Side-chain substitutions in a minibinder against an O-methyltransferase

Target O-methyltransferase: MEILDPSLQAYLDAHCEPEPEALKKINRETYLKVLKPNMLSGHYQGRVLSMLSKMISPERILEIGAFTGYSAICLAEGLIEGGMLDTLEVNAEMEELLLNNFKSAGMDEKIRLHIGDALPKILEFQNNLFNLVFIDADKKSNLAYFESVIDKVKPAGLIIIDNVLWKGKVYGDAKDADTQMFRKLNDQIAVDNRVEKLILPVRDGILIIRKK

Starting binder: GEEEEREREELLDAMENVRAYFMYNFRQQGASEELIEDFLEQLEEYMEIVRNGEEFSQKRYLAFLQDIWDRLEQ

Co-folded model of the target and the binder:
Amino acid sequence: MEILDPSLQAYLDAHCEPEPEALKKINRETYLKVLKPNMLSGHYQGRVLSMLSKMISPERILEIGAFTGYSAICLAEGLIEGGMLDTLEVNAEMEELLLNNFKSAGMDEKIRLHIGDALPKILEFQNNLFNLVFIDADKKSNLAYFESVIDKVKPAGLIIIDNVLWKGKVYGDAKDADTQMFRKLNDQIAVDNRVEKLILPVRDGILIIRKK
Amino acid sequence: GEEEEREREELLDAMENVRAYFMYNFRQQGASEELIEDFLEQLEEYMEIVRNGEEFSQKRYLAFLQDIWDRLEQ
């Protein structure tokens, strides 16, 4: 979905790192072959995730919600040598697609896919393990995911939650359940003294959370 | 019911995402006005089928998208 003025979008595309060919292919395949593509990270948002990851230089990344693998690949671009990204996906039908996408992007040795319910799997990880956690899964569970990962993140580590502005509805009059879930998430994190927080108004909003 | 209405809304939302994706690529690749108009007209026809609860063919819809894309890359 186009949020930016077309002229601004063209200027950004010309002056930022180009979208890697593997990621272009993933988006093309998604929009041509998947009946209900969600709002995906576009070229610019993907480069934002990659840059954030590179600035952190993480050894360990956790992703909750893999979908097509696009964001996992972007985040993995910042891994240090020998680092690992664990991505959790509940939909077993996505497994073959995800593994193929990771291999095509040259990331099959850096990204480890886990099929199944996220909450039980999150509990299996050691505390203070991850430098970076990315949450982009079912809206109803975002707060539960945040609470389950806060102890798994190292001090000064980051938790990033995607789509937190939810089509701009969070600051308007919408009363649908999804909008209210994002408002609840945003409100609770805003007053959580365990973390520092910032919403980047990139595409559909990226909430950056830093564990104290 | 409520589930069918939710699924219809989700599909329409996805079709809006498809529109945005194709329009972005049309601009990037300099698509002809004729191709853009054909895409928008056909997409609106599919969206109307979904809005009205009429019989929707996933196979034909995806084939339409592939055809537009192939013509863009010619």
């Amino acid at each position: 979905m186009e949020i930016l003025d077309p002229s601004l979008q063209a200027y950004l595309d010309a002056h930022c790192e180009p979208e890697p060919e593997a990621l272009k292919k993933i988006n093309r395949e998604t929009y041509l072959k998947v009946l209900k593509p969600n709002m995906l990270s576009g070229h610019y948002q993907g480069r934002v995730l990659s840059m954030l990851s590179k600035m952190i230089s993480p050894e360990r990344i956790l992703e909750i919600g893999a979908f097509t693998g696009y964001s996992a690949i972007c985040l993995a671009e910042g891994l240090i040598e020998g680092g690992m990204l664990d991505t959790l996906e509940v939909n077993a039908e996505m497994e073959e697609l995800l593994l193929n996408n990771f291999k095509s992007a040259g990331m099959d040795e850096k990204i480890r896919l886990h099929i199944g319910d996220a909450l039980p799997k999150i509990l299996e990880f050691q505390n203070n393990l991850f430098n970076l956690v990315f949450i982009d899964a079912d809206k109803k569970s975002n707060l539960a995911y945040f609470e389950s990962v806060i102890d798994k993140v190292k001090p000064a580590g980051l938790i990033i939650i995607d789509n937190v502005l939810w089509k701009g509805k969070v600051y308007g009059d919408a009363k649908d359940a999804d909008t209210q879930m994002f408002r609840k998430l945003n409100d609770q994190i805003a007053v959580d003294n365990r973390v520092e927080k910032l919403i980047l108004p990139v595409r559909d909003g990226i909430l950056i959370i830093r564990k104290k | 019911g409520e589930e069918e209405e939710r699924e219809r809304e989700e599909l329409l939302d996805a079709m809006e995402n498809v529109r945005a994706y194709f329009m972005y690529n049309f601009r990037q690749q300099g698509a002809s006005e004729e191709l853009i108009e054909d895409f928008l007209e056909q997409l609106e026809e599919y969206m109307e089928i979904v809005r009205n609860g009429e019989e929707f063919s996933q196979k034909r819809y995806l084939a339409f998208l592939q055809d537009i894309w192939d013509r863009l890359e010619q």

All structures and binding outcomes here were predicted, with no experimental measurements behind them.

(1) The first variant combined Glu7→Asn/Tyr24→Arg in binder helix 1. Glu7 had grazed target Lys36, while Tyr24 had rested on target Gln9 and hydrogen-bonded to target Asp13. With these substitutions, predicted binding held steady, and the starting design remained the incumbent. Asn7 still grazed the lysine, and Arg24 formed a salt bridge with the aspartate, perhaps trading one polar interaction for another of similar worth.

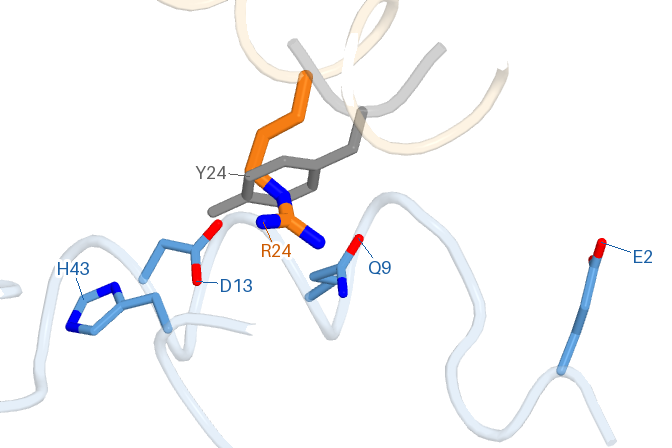
Binder Tyr24→Arg, with the old side chain gray, the new one orange, and target Glu2, Gln9, Asp13 and His43 blue. Here and below, any dashes link polar atoms that lie close in one sampled model; only those that persist from model to model count as bonds in the text.

(2) Phe56→Met/Glu73→Asp altered a binder loop residue lying against target Leu35 and a helix 3 residue just reaching target Arg28. The pair likely made the binder neither tighter nor looser than the incumbent, and was not kept. Met56 only brushed the leucine and Asp73 had no stable contact, suggesting that neither original contact was essential.

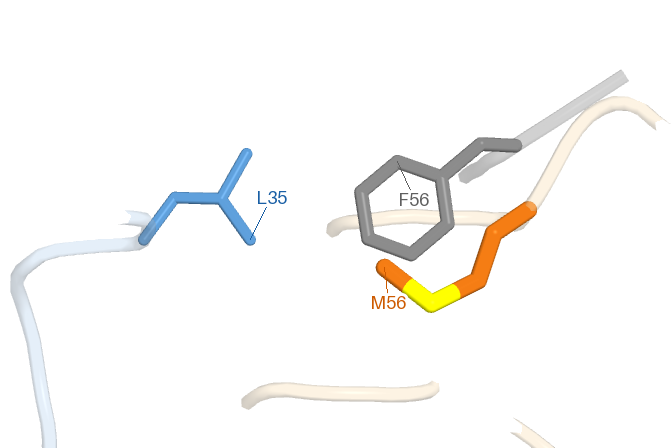
Binder Phe56→Met beside target Leu35.

(3) Ala20→Gly removed a helix 1 methyl group that had lightly touched target Met1. Computed affinity roughly matched that of the incumbent, which stayed. Gly20 made no lasting contact, and binder Asn17 lost its hydrogen bond to the backbone of target Pro37, apparently at little cost.

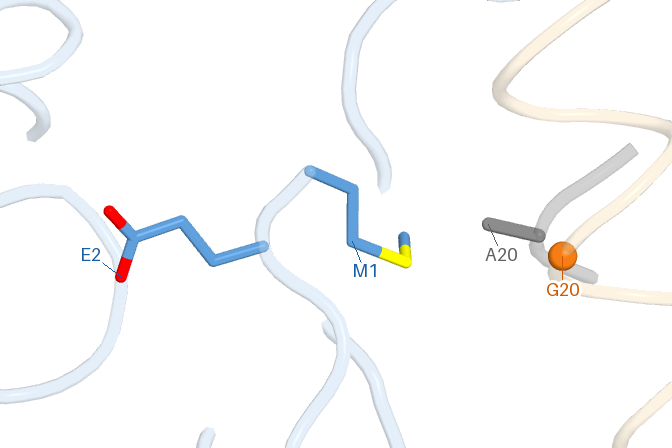
Binder Ala20→Gly near target Met1 and Glu2.

(4) Asp13→Glu/Leu62→Phe changed a helix 1 residue salt-bridged to target Lys167 and a helix 3 residue seated on target Lys33. The pair was predicted to give a better binder and became the incumbent. Binder Glu13 preserved the salt bridge, while Phe62 spread across target Leu32, Lys33, Val34 and Leu35. The broad ring plausibly buried more of this largely nonpolar patch, although neither substitution was tested alone.

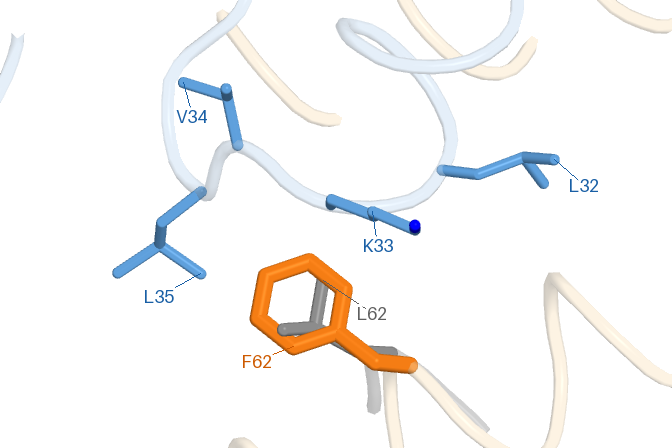
Binder Leu62→Phe with target Leu32, Lys33, Val34 and Leu35.

(5) The new incumbent was changed by Arg27→Thr/Glu73→Asp, at residues that had made glancing contact with target Pro6 and Arg28, respectively. No net effect on modelled binding followed, and the pair was dropped. Neither replacement engaged the target steadily, as would fit positions at the rim of the interface.

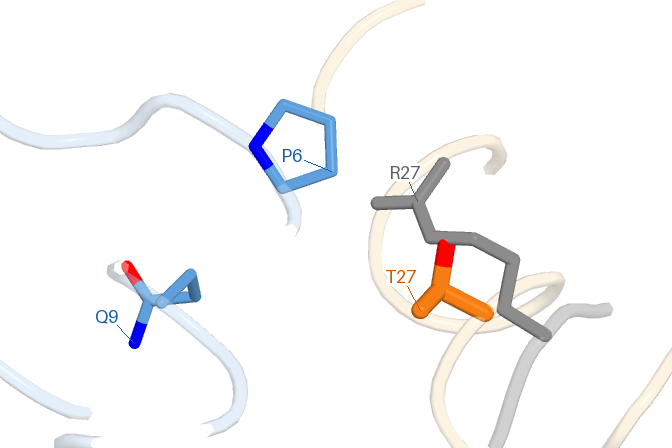
Binder Arg27→Thr near target Pro6 and Gln9.

(6) Tyr21→Ala removed a helix 1 ring that had lain against target Tyr31. With this substitution, predicted binding weakened, and the incumbent stood. Ala21 still reached that tyrosine and binder Glu73 gained a salt bridge to target Arg28, but binder Phe22 parted from target Leu32. A methyl group probably could not replace the ring's broad surface.

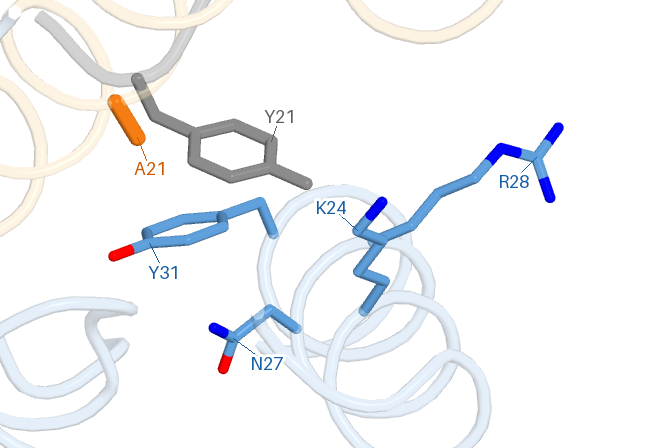
Binder Tyr21→Ala with target Lys24, Asn27, Arg28 and Tyr31.

(7) Val18→His/Glu73→Trp replaced a helix 1 valine nestled against target Pro37 and the glutamate bordering target Arg28. The pair was predicted to make a far looser binder and was discarded. His18 touched target Pro37 and Tyr31, hydrogen-bonding to the latter's backbone, while Trp73 found no stable partner. Binder Tyr24 left target Gln9, and binder Gln28 lost its hydrogen bond to target Asp13. The larger, more polar histidine may have shifted helix 1, but its effect could not be separated from the tryptophan's.

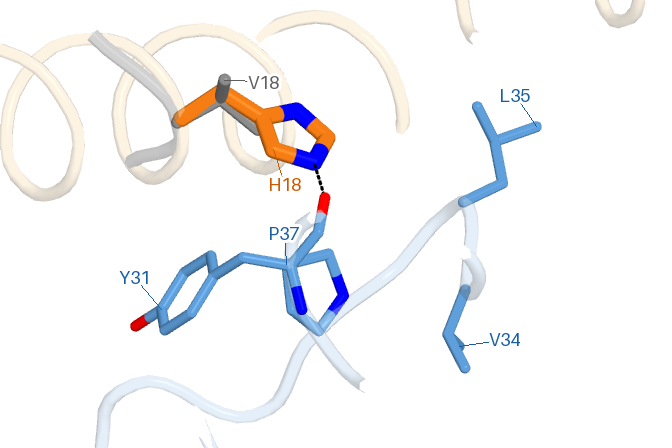
Binder Val18→His with target Tyr31, Val34, Leu35 and Pro37.

(8) Glu7→Leu replaced a helix 1 acid that, in the incumbent, formed a salt bridge with target Lys36. Computed affinity decreased, so the glutamate was retained. Leu7 merely skimmed the lysine, although binder Leu11 now leaned on it. Nonpolar contact seemed a poor exchange for the charge pair.

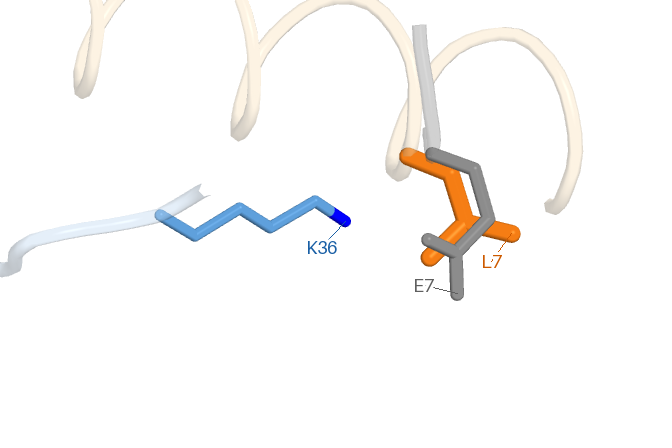
Binder Glu7→Leu beside target Lys36.

(9) Leu11→Tyr enlarged a helix 1 residue that had sat against target Leu35. It was predicted to leave a poorer binder than the incumbent and was set aside. Tyr11 reached both Leu35 and Lys36 of the target, but binder Val18 lost target Pro37, and binder Gln28 lost its bond to target Asp13. Accommodating the ring may have displaced the rest of the helix.

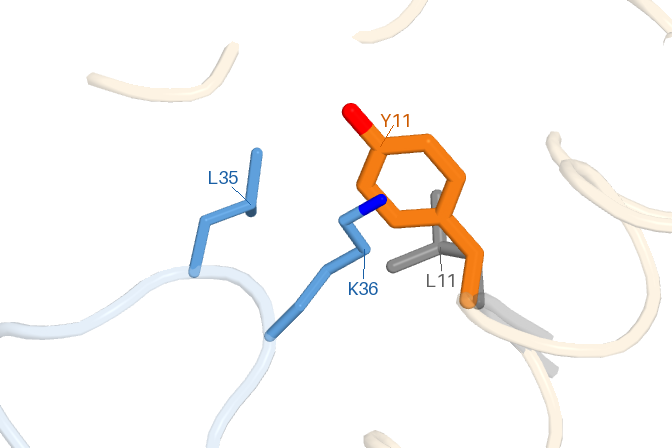
Binder Leu11→Tyr with target Leu35 and Lys36.

(10) Helix 1 was changed by Glu13→Met/Gln28→His, where the glutamate had paired with target Lys167 and the glutamine had hydrogen-bonded to target Asp13. There was no net effect on predicted binding, and the incumbent remained. Binder Met13 had no steady contact, while His28 kept the bond to the aspartate and Tyr24 lost its own. The salt bridge thus appeared dispensable, unless the histidine compensated for it.

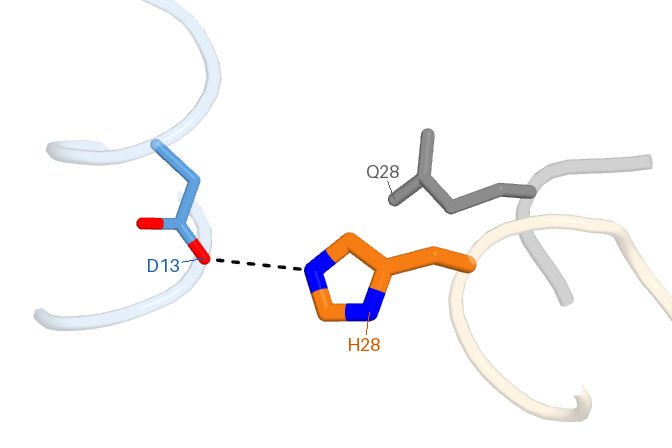
Binder Gln28→His beside target Asp13.

(11) Gln58→Met exchanged a helix 3 amide, which had abutted target Leu35, for a nonpolar side chain. With this substitution, modelled binding weakened, and the glutamine stayed. Met58 still met the leucine, binder Leu11 gained contact with target Lys36, and binder Gln28 lost its bond to target Asp13. These contacts did not clearly explain the decline.

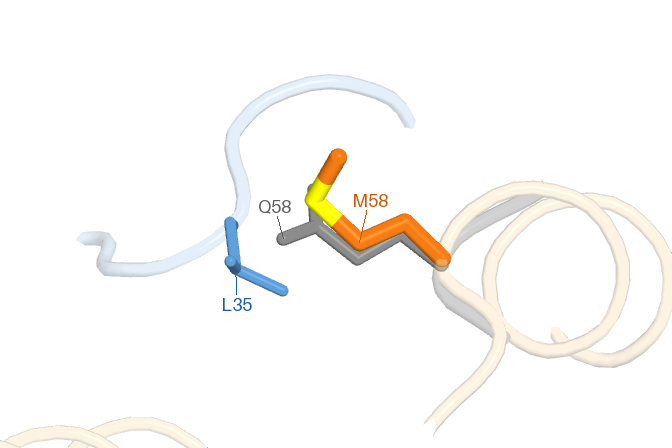
Binder Gln58→Met beside target Leu35.

(12) Trp69→Val shrank a helix 3 residue that had covered target Arg28 and Leu32. The expected result was a looser binder, and the variant was not adopted. Val69 touched the same residues, but contacts along helix 1 rearranged: binder Val18 moved from target Pro37 to Tyr31, and binder Phe22 lost target Leu32. The large indole probably supplied buried surface and helped set the position of both helices on the target.

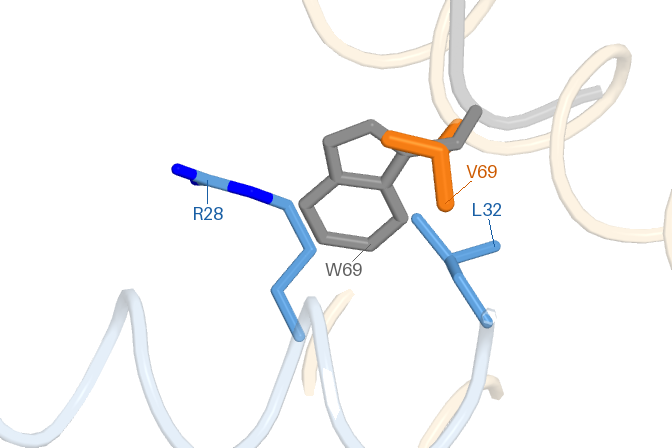
Binder Trp69→Val with target Arg28 and Leu32.

(13) Gln66→Leu/Glu73→Arg altered helix 3 residues in marginal contact with target Leu32 and Arg28, respectively. Predicted affinity fell below that of the incumbent, which was kept. Leu66 remained marginal, Arg73 made no stable contact, and binder Gln28 lost its bond to target Asp13. Repulsion between the new arginine and target Arg28 was possible, but the contacts left the cause unsettled.

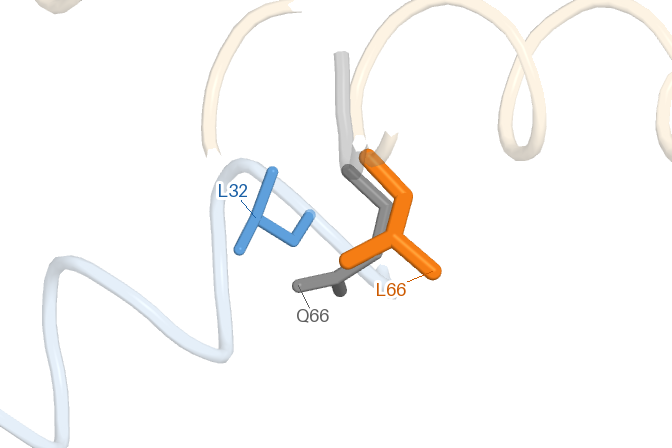
Binder Gln66→Leu near target Leu32.

(14) Glu7→Ile/Gln66→Val replaced the acid paired with target Lys36 and the glutamine skirting target Leu32. Against the incumbent, the pair was predicted to give a poorer binder and was rejected. Each new side chain only grazed its neighbour, and binder Val18 lost target Pro37. As with Glu7→Leu, the missing salt bridge was a likely cause, though both β-branched replacements may also have suited their helices less well.

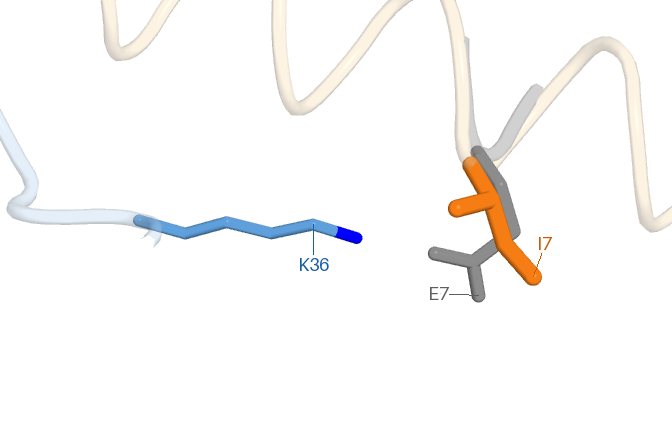
Binder Glu7→Ile beside target Lys36, with the old binder superimposed on the new pose.

(15) Tyr21→Leu put a branched aliphatic group in place of the ring that had met target Tyr31. A large impairment of predicted binding followed, and the incumbent stood. The variant could not be placed reliably on the target, so its contacts were unknown. Together with the alanine result, this suggested that the position needed the tyrosine's flat shape and that hydrophobicity alone was insufficient.

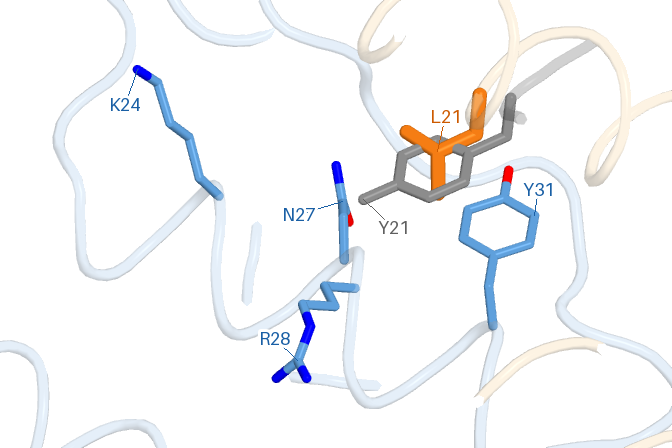
Binder Tyr21→Leu with target Lys24, Asn27, Arg28 and Tyr31.

(16) Val18→Met/Phe62→Met replaced the valine on target Pro37 and the ring spanning target Leu32 to Leu35. With these substitutions, computed binding weakened sharply, and neither was carried forward. Both methionines retained the earlier partners, and Met18 added target Tyr31. Flexible chains may have fitted less snugly, or position 18 may have been crowded, as proposed for histidine; the paired substitutions could not distinguish these explanations.

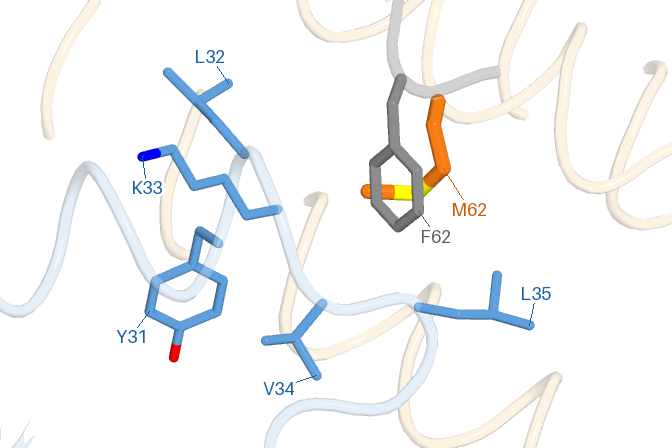
Binder Phe62→Met with target Tyr31, Leu32, Lys33, Val34 and Leu35.

(17) Asn17→Ser shortened a helix 1 residue that had loosely brushed target Met1, Tyr31, Pro37, Asn38 and Met39. Predicted affinity increased, and the variant became the incumbent. Ser17 settled against target Asn38, although binder Tyr24 lost target Gln9 and binder Gln28 lost its bond to target Asp13. The smaller polar side chain probably fitted this confined site more easily.

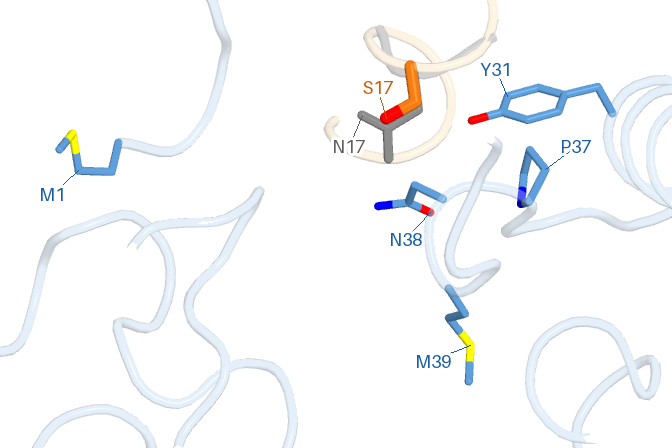
Binder Asn17→Ser with target Met1, Tyr31, Pro37, Asn38 and Met39.

The best design overall carried Asp13→Glu/Asn17→Ser/Leu62→Phe. It was predicted to bind far better than the starting design, and its interface was modelled with confidence.

Final binder: GEEEEREREELLEAMESVRAYFMYNFRQQGASEELIEDFLEQLEEYMEIVRNGEEFSQKRYFAFLQDIWDRLEQ

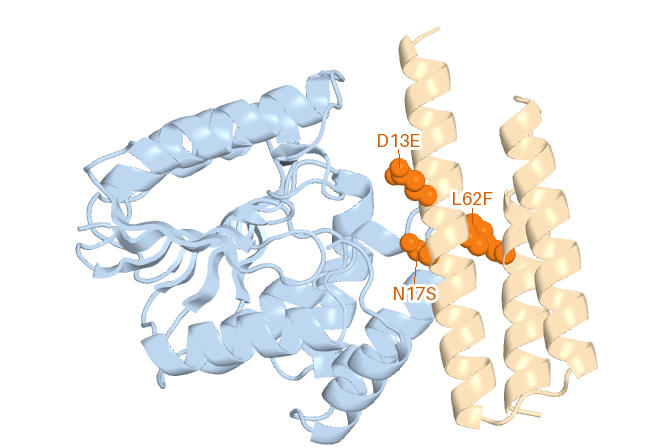
The final complex, with the target pale blue, the binder pale orange, and side chains differing from the start as orange spheres.

The predictions favored a binder whose helices 1 and 3 covered the target from Arg28 to Asn38. Aromatic binder residues carried much of this interface: Tyr21 on target Tyr31, Phe62 across target Leu32 to Leu35, and Trp69 on target Arg28 and Leu32. Compact residues suited the middle of helix 1, with Ser17 against target Asn38 and Val18 against target Pro37. Binder Leu11 and Gln58 were preferred around target Leu35, as was an acid at position 7 opposite target Lys36. Binder Glu10, Ala14, Phe22 and Tyr61 also made contact but were never varied, while the polar contacts of positions 13, 24 and 28 seemed less important.

The predictions argued against replacing the rings at binder positions 21 and 69 with aliphatic groups, making positions 7 or 58 nonpolar, and enlarging position 11 or, less certainly, 18. Touching more target residues did not by itself improve predicted binding.